The surface this antibody Fv covers is a largely hydrophobic patch of helices and strands, bordered by polar side chains. It belongs to a Pasteurellaceae protein containing the N-terminal domain of the antirepressor Ant. All structures and binding effects here are computed rather than measured, and may be mistaken.

Target sequence: MTNQTQLSTVQFHNQTLITFEQDNVQYVAMRPICENIGLDWAAQYSRINRDDVLSSIILMIRIVAEDGKNREMACFQLIT

Starting Fv: VH: QVQLQESGPGLVKPSQTLSLTCTVSAYSITIIITDNWIRQHPGKGLEWIGYIFHNGQAVYNPSLKSRVTISRDTSKNQFSLKLSSVTAADTAVYYCARGGLFTGIDSWGQGTTLTVSS VL: DIQMTQSPSSLSASVGDRVTITCRASQNIGSYVAWYQQKPGKVPKPLIYSASNLQSGVPSRFSGSGSGTDFTLTISSLQPEDVATYFCHQAMFNPWTFGAGTKLELK

A model of the two together, with the target as the first chain:
Amino acid sequence: MTNQTQLSTVQFHNQTLITFEQDNVQYVAMRPICENIGLDWAAQYSRINRDDVLSSIILMIRIVAEDGKNREMACFQLIT
Amino acid sequence: QVQLQESGPGLVKPSQTLSLTCTVSAYSITIIITDNWIRQHPGKGLEWIGYIFHNGQAVYNPSLKSRVTISRDTSKNQFSLKLSSVTAADTAVYYCARGGLFTGIDSWGQGTTLTVSS
Amino acid sequence: DIQMTQSPSSLSASVGDRVTITCRASQNIGSYVAWYQQKPGKVPKPLIYSASNLQSGVPSRFSGSGSGTDFTLTISSLQPEDVATYFCHQAMFNPWTFGAGTKLELK
Repeated sequence: MTNQTQLSTVQFHNQTLITFEQDNVQYVAMRPICENIGLDWAAQYSRINRDDVLSSIILMIRIVAEDGKNREMACFQLIT
Repeated sequence: QVQLQESGPGLVKPSQTLSLTCTVSAYSITIIITDNWIRQHPGKGLEWIGYIFHNGQAVYNPSLKSRVTISRDTSKNQFSLKLSSVTAADTAVYYCARGGLFTGIDSWGQGTTLTVSS
Repeated sequence: DIQMTQSPSSLSASVGDRVTITCRASQNIGSYVAWYQQKPGKVPKPLIYSASNLQSGVPSRFSGSGSGTDFTLTISSLQPEDVATYFCHQAMFNPWTFGAGTKLELK
């Protein structure tokens, strides 16, 4: 089994998204979503971490990047 | 263009449960969708009731939380509102509305008038 | 709850006038403000999202500005079809809350 998270790049209405599956759950990365609509990611990251509702919906998921390093990503869980 | 249409009764008696359904047609370009219920009291402003994410998690206005349930039927492109123990204070125009988590409302339904009367 | 204080509550202006409507939040809400137009007898229509971004199909005479607590909706040259009530909306904190509205009429 590979130790690397398999990220997919997909197009949605001319918006580039990053998705992946981990433990049979599909996720979408939050940063591209925010940037595609013109929002500053650092500001959104801070808001998510301070808001109980947002932090229950947008999860910090640990992934293993292509360079072998662990990386935490803010993600939204998709329904398949 | 996303289109939303409310359906449900126009008249409900005090203490009954209001049940409204919103049918959503056409696609949305918003990735993290909030599907909302919002009401407008006669001669007054707008009050947010709550929203539901596409994954079924709902968020409610604390002022109504004990009486309100928002749910989703993904097979029918519908989401619904149940508001229990209604009183005359619940008389309003009820809108379903779609928005994004960060952007507020981008599509409003047609509105349906609810009157609570004995 | 975040109080959104909208001013003025009503306003009369002539065609061609520059119209400014303000909204003040009771605490810092970043740029999470939207603006809606509601014409008499009609449903609200989205105008602005994220304080300054124009919704699709909205005339360019509408603009929004502000961040933090103070927000402004501007109509650069009032047209007769702009007669409506305008609402601001904060989308940062639960519950989402609206201003009480500004009723705009022709002089």

Numbering runs sequentially along each chain. Binder residues are marked heavy or light, and unmarked residues belong to the target. Each step edits the parent, the best design up to that point.

The first step, light Y32F, edits a CDR-L1 tyrosine that hydrogen-bonds to Gln44 and lies against Gln44 and Arg47. The predicted grip on the target tightens, and the edit is kept. The phenylalanine gives up the hydrogen bond but adds Ala43, while heavy Leu101 gains a backbone hydrogen bond to Arg47. The ring probably seats better on this helix without its hydroxyl.

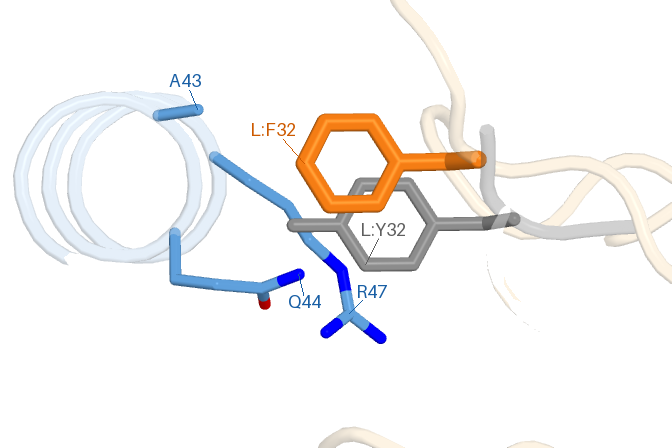
Light Y32F beside Ala43, Gln44 and Arg47, with the old side chain gray, the new one orange and target residues blue. Each close-up shows one of several predicted models, with close polar atoms joined by dashes; the description keeps to bonds found in a majority of the models.

Heavy Y27W enlarges a CDR-H1 ring that rests on Phe12 and His13. Computed affinity shows no real departure from the parent, which stands. The tryptophan finds no lasting contact, suggesting that the tyrosine's packing contributes little.

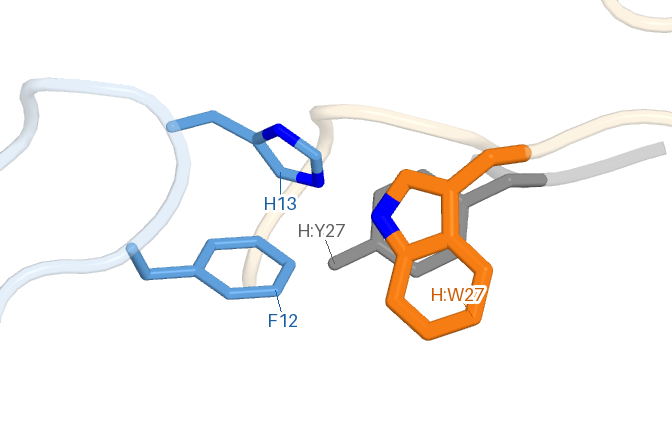
Heavy Y27W with Phe12 and His13.

Heavy I29N replaces an isoleucine that touches His13 and hydrogen-bonds to Gln15 through its backbone. This binder is predicted to engage the target more tightly and becomes the parent. The asparagine still lies against His13 and now hydrogen-bonds to it, although heavy Tyr27 loses touch with that residue. An amide plausibly suits the polar imidazole better than a hydrocarbon does.

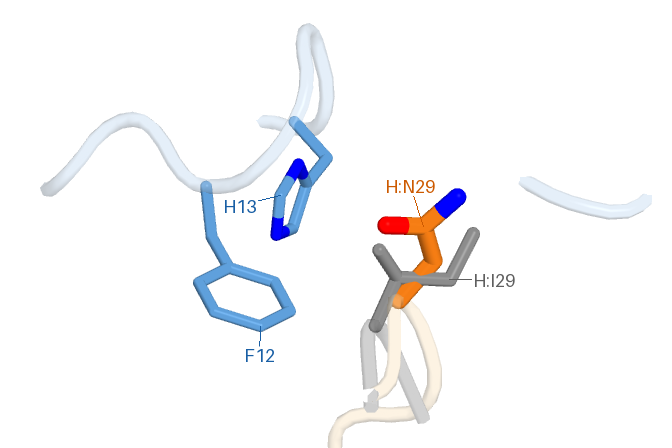
Heavy I29N with Phe12 and His13.

Light A91I adds bulk in CDR-L3, where the alanine's only contact is a backbone hydrogen bond to Arg47. In terms of predicted binding, it is an improvement and is carried forward. The isoleucine makes the same bond and nothing more, so the contacts leave the gain unexplained.

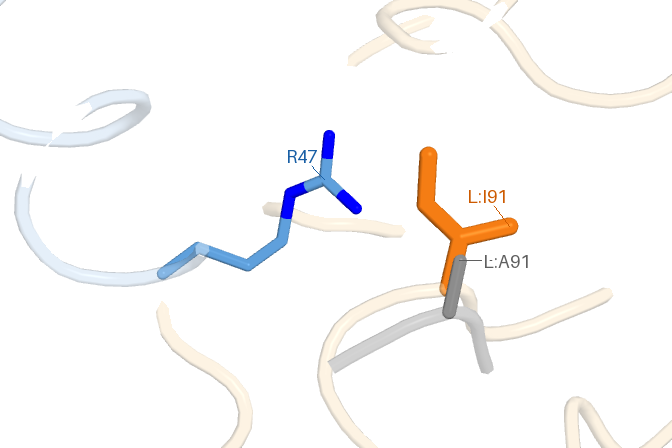
Light A91I with Arg47.

The next step combines heavy I31L + light F32W. Heavy Ile31 nestles among Phe12, Gln15, Leu17 and Ile33, while light Phe32 covers Ala43, Gln44 and Arg47. The modelled grip loosens sharply, and both edits are dropped. The leucine trades Gln15 and Leu17 for Val28 and Leu78. The tryptophan keeps the same partners, but light Met92 loses Arg47. Altered branching or a crowded ring could be responsible, and the two cannot be separated.

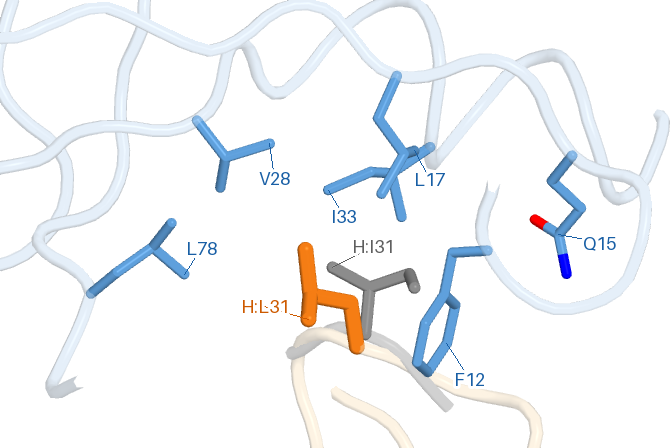
Heavy I31L with Phe12, Gln15, Leu17, Val28, Ile33 and Leu78.

Heavy F53Y adds a hydroxyl to a CDR-H2 ring set against Leu54, Ile57 and Phe76. Predicted affinity falls far below that of the parent, which is retained. The tyrosine exchanges Leu54 for Val53, and heavy Asn55 loses both Phe76 and its hydrogen bond to the Gln77 backbone. Accommodating a hydroxyl in this nonpolar site seems to disturb the loop.

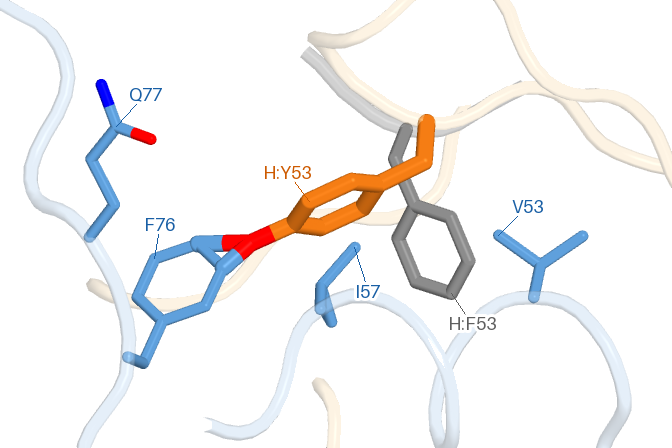
Heavy F53Y with Val53, Ile57, Phe76 and Gln77, the old binder superimposed on the new pose.

Heavy L101S shortens a CDR-H3 leucine that touches Leu54 and hydrogen-bonds to Arg47 through its backbone. The variant is expected to engage the target much less tightly and is set aside. The serine holds no stable contact, and heavy Ile32 and heavy Asn55 also lose partners. The leucine probably anchors the loop, positioning its backbone as well as burying hydrophobic surface.

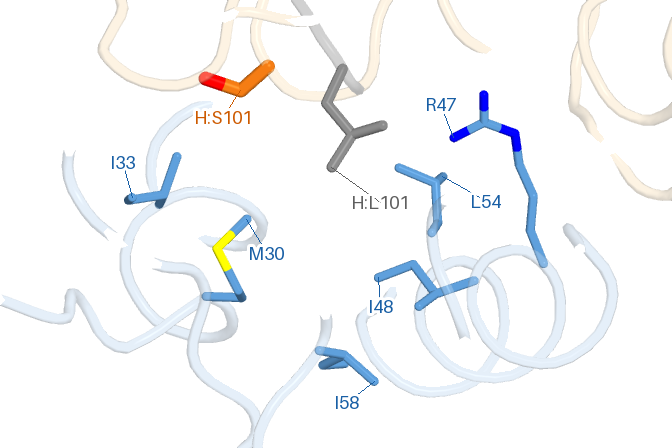
Heavy L101S with Met30, Ile33, Arg47, Ile48, Leu54 and Ile58.

Heavy I31V + N55F edits two loops at once. Heavy Ile31 contacts Phe12, Gln15, Leu17 and Ile33, and heavy Asn55 touches Phe76 and hydrogen-bonds to the Gln77 backbone. For computed binding, the pair is an advance, and both edits enter the parent. The valine retains the three hydrophobic partners and releases Gln15. The phenylalanine lies against Phe76 and Gln77 without the hydrogen bond, and heavy Leu101 now reaches Phe76 too. Fuller burial of that target ring may help, but neither edit can claim the gain alone.

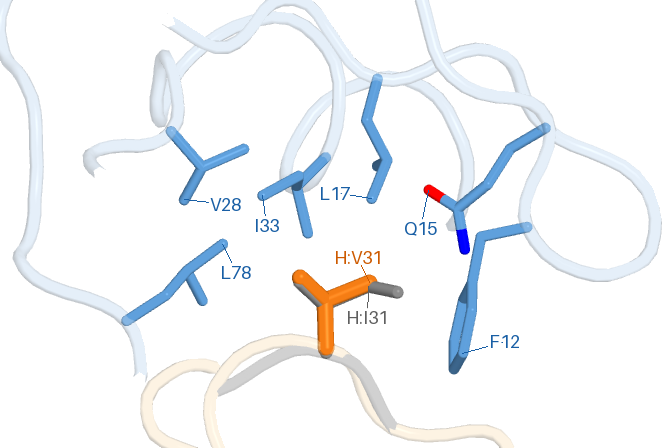
Heavy I31V with Phe12, Gln15, Leu17, Val28, Ile33 and Leu78.

Light F32E puts a charge in place of the ring covering Ala43, Gln44 and Arg47. The predicted grip neither tightens nor loosens appreciably, so the phenylalanine stays. The glutamate hydrogen-bonds to Gln44 and forms a salt bridge with Arg47, but Ala43 is released and heavy Phe102 loses its backbone bond to Gln44. The new polar interactions apparently just offset those losses and the cost of desolvation.

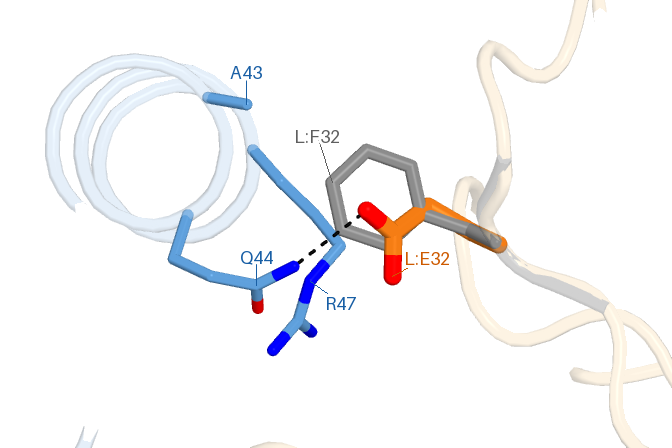
Light F32E with Ala43, Gln44 and Arg47.

Heavy V31W enlarges the valine lodged among Phe12, Leu17 and Ile33. Modelled affinity declines, and the parent keeps its valine. Despite its size, the tryptophan reaches only Leu17 and Ile33. The recess is probably too small for an indole.

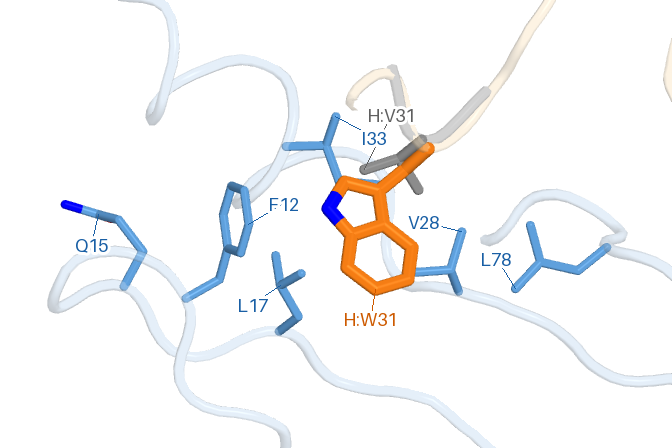
Heavy V31W with Phe12, Gln15, Leu17, Val28, Ile33 and Leu78.

Heavy F53Y returns, now with heavy Phe55 nearby, and again edits the ring touching Leu54, Ile57 and Phe76. This binder is predicted to engage the target less tightly than the parent and is discarded. The tyrosine hydrogen-bonds to Asp51 and rests on Val53 and Leu54, but both it and heavy Phe55 leave Phe76. Even with a partner for the hydroxyl, the rearranged packing appears to cost more than the bond returns.

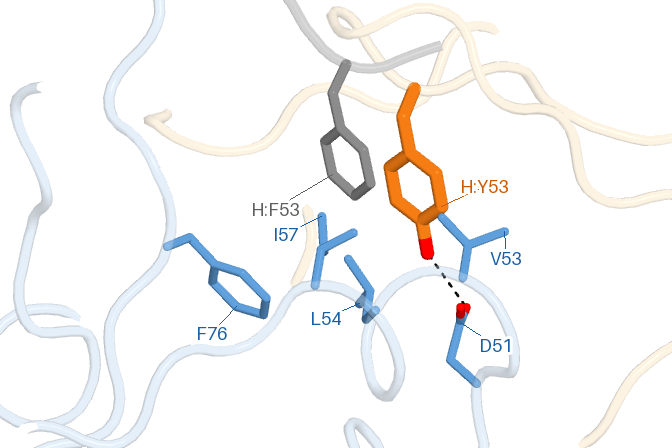
Heavy F53Y with Asp51, Val53, Leu54, Ile57 and Phe76.

Heavy F102D replaces a CDR-H3 ring surrounded by Met30, Ile33, Cys34, Trp41, Gln44 and Ile48, with a backbone hydrogen bond to Gln44. In predicted binding, it is a large setback and is not kept. The aspartate touches Leu39, hydrogen-bonds to Gln44 and forms a salt bridge with Arg47, while heavy Leu101 loses Ile48 and Phe76. Polar bonds at the rim probably cannot compensate for emptying a hydrophobic pocket.

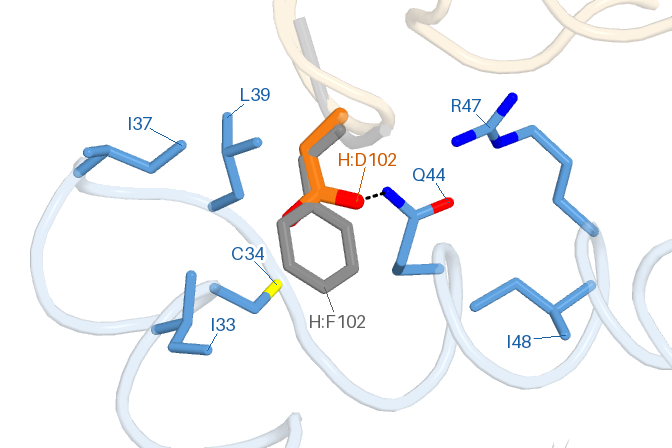
Heavy F102D with Ile33, Cys34, Ile37, Leu39, Gln44, Arg47 and Ile48.

Light F32Y + I91F restores a hydroxyl to the ring over Ala43, Gln44 and Arg47, and enlarges the isoleucine whose backbone binds Arg47. The computed grip loosens, leaving the parent unchanged. The tyrosine hydrogen-bonds to the Ala43 backbone and still covers Gln44 and Arg47. The new phenylalanine keeps the backbone bond and adds packing against Arg47. These contacts do not explain the loss. It agrees with the earlier preference for light Phe32 over tyrosine, though either edit may contribute.

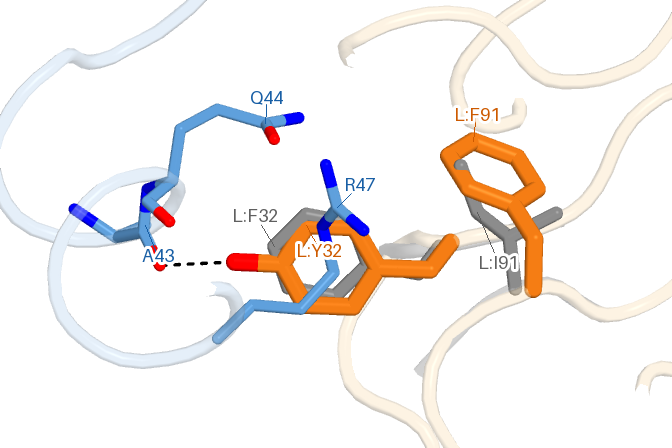
Light F32Y + I91F with Ala43, Gln44 and Arg47.

Heavy F55D substitutes a carboxylate for the ring lying on Phe76 and Gln77. Expected affinity drops steeply, and the edit is dropped. The binder shifts on the target, bringing the aspartate to Ile37 and Gly38 and separating heavy Phe53 from Phe76. Since neutral asparagine could occupy the original site, charge beside Phe76 is a likely cause.

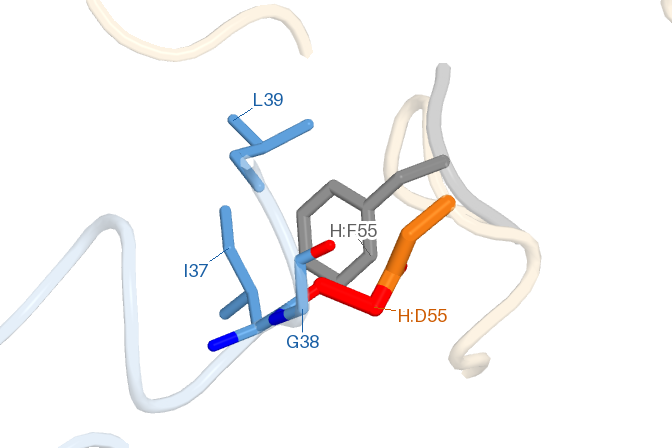
Heavy F55D with Ile37, Gly38 and Leu39, the old binder superimposed on the new pose.

Heavy S28H changes a CDR-H1 serine that only grazes Phe12 and His13. The variant is predicted to engage the target about as tightly as the parent, which stands. The histidine hydrogen-bonds to His13 through its backbone, an edge contact that seems to add little.

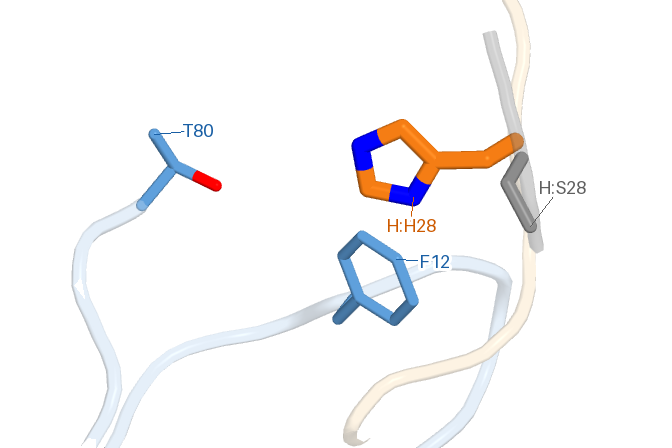
Heavy S28H with Phe12 and Thr80.

The best design overall carries heavy I29N + I31V + N55F and light Y32F + A91I. It is predicted to bind far better than the starting Fv, with a confidently modelled interface.

Final Fv: VH: QVQLQESGPGLVKPSQTLSLTCTVSAYSNTVIITDNWIRQHPGKGLEWIGYIFHFGQAVYNPSLKSRVTISRDTSKNQFSLKLSSVTAADTAVYYCARGGLFTGIDSWGQGTTLTVSS VL: DIQMTQSPSSLSASVGDRVTITCRASQNIGSFVAWYQQKPGKVPKPLIYSASNLQSGVPSRFSGSGSGTDFTLTISSLQPEDVATYFCHQIMFNPWTFGAGTKLELK

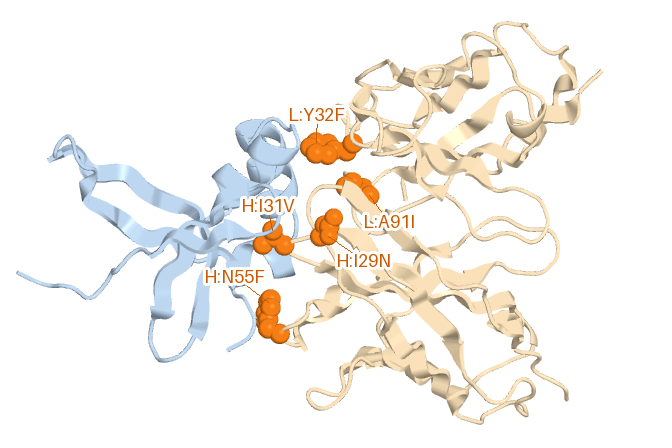
The final complex, with the target pale blue, the binder pale orange and side chains that differ from the start as orange spheres.

For this target, the predictions favor well-fitted hydrophobic side chains at the center. Heavy Phe102 fills the pocket formed by Met30, Ile33, Cys34, Trp41 and Ile48, with heavy Leu101 beside it. Heavy Phe53 and heavy Phe55 gather around Phe76, and heavy position 31 suits a compact, branched residue against Phe12, Leu17 and Ile33.

At the rim, they favor an amide at heavy 29 facing His13 and an isoleucine at light 91, whose backbone binds Arg47. Light 32 does comparably well with phenylalanine or glutamate, and heavy 27 and 28 seem indifferent to the edits tried. The predictions argue against aspartate at heavy 55 or 102, serine at heavy 101, tyrosine at heavy 53 and tryptophan at heavy 31. A new hydrogen bond or salt bridge is not expected to repay the loss of central packing.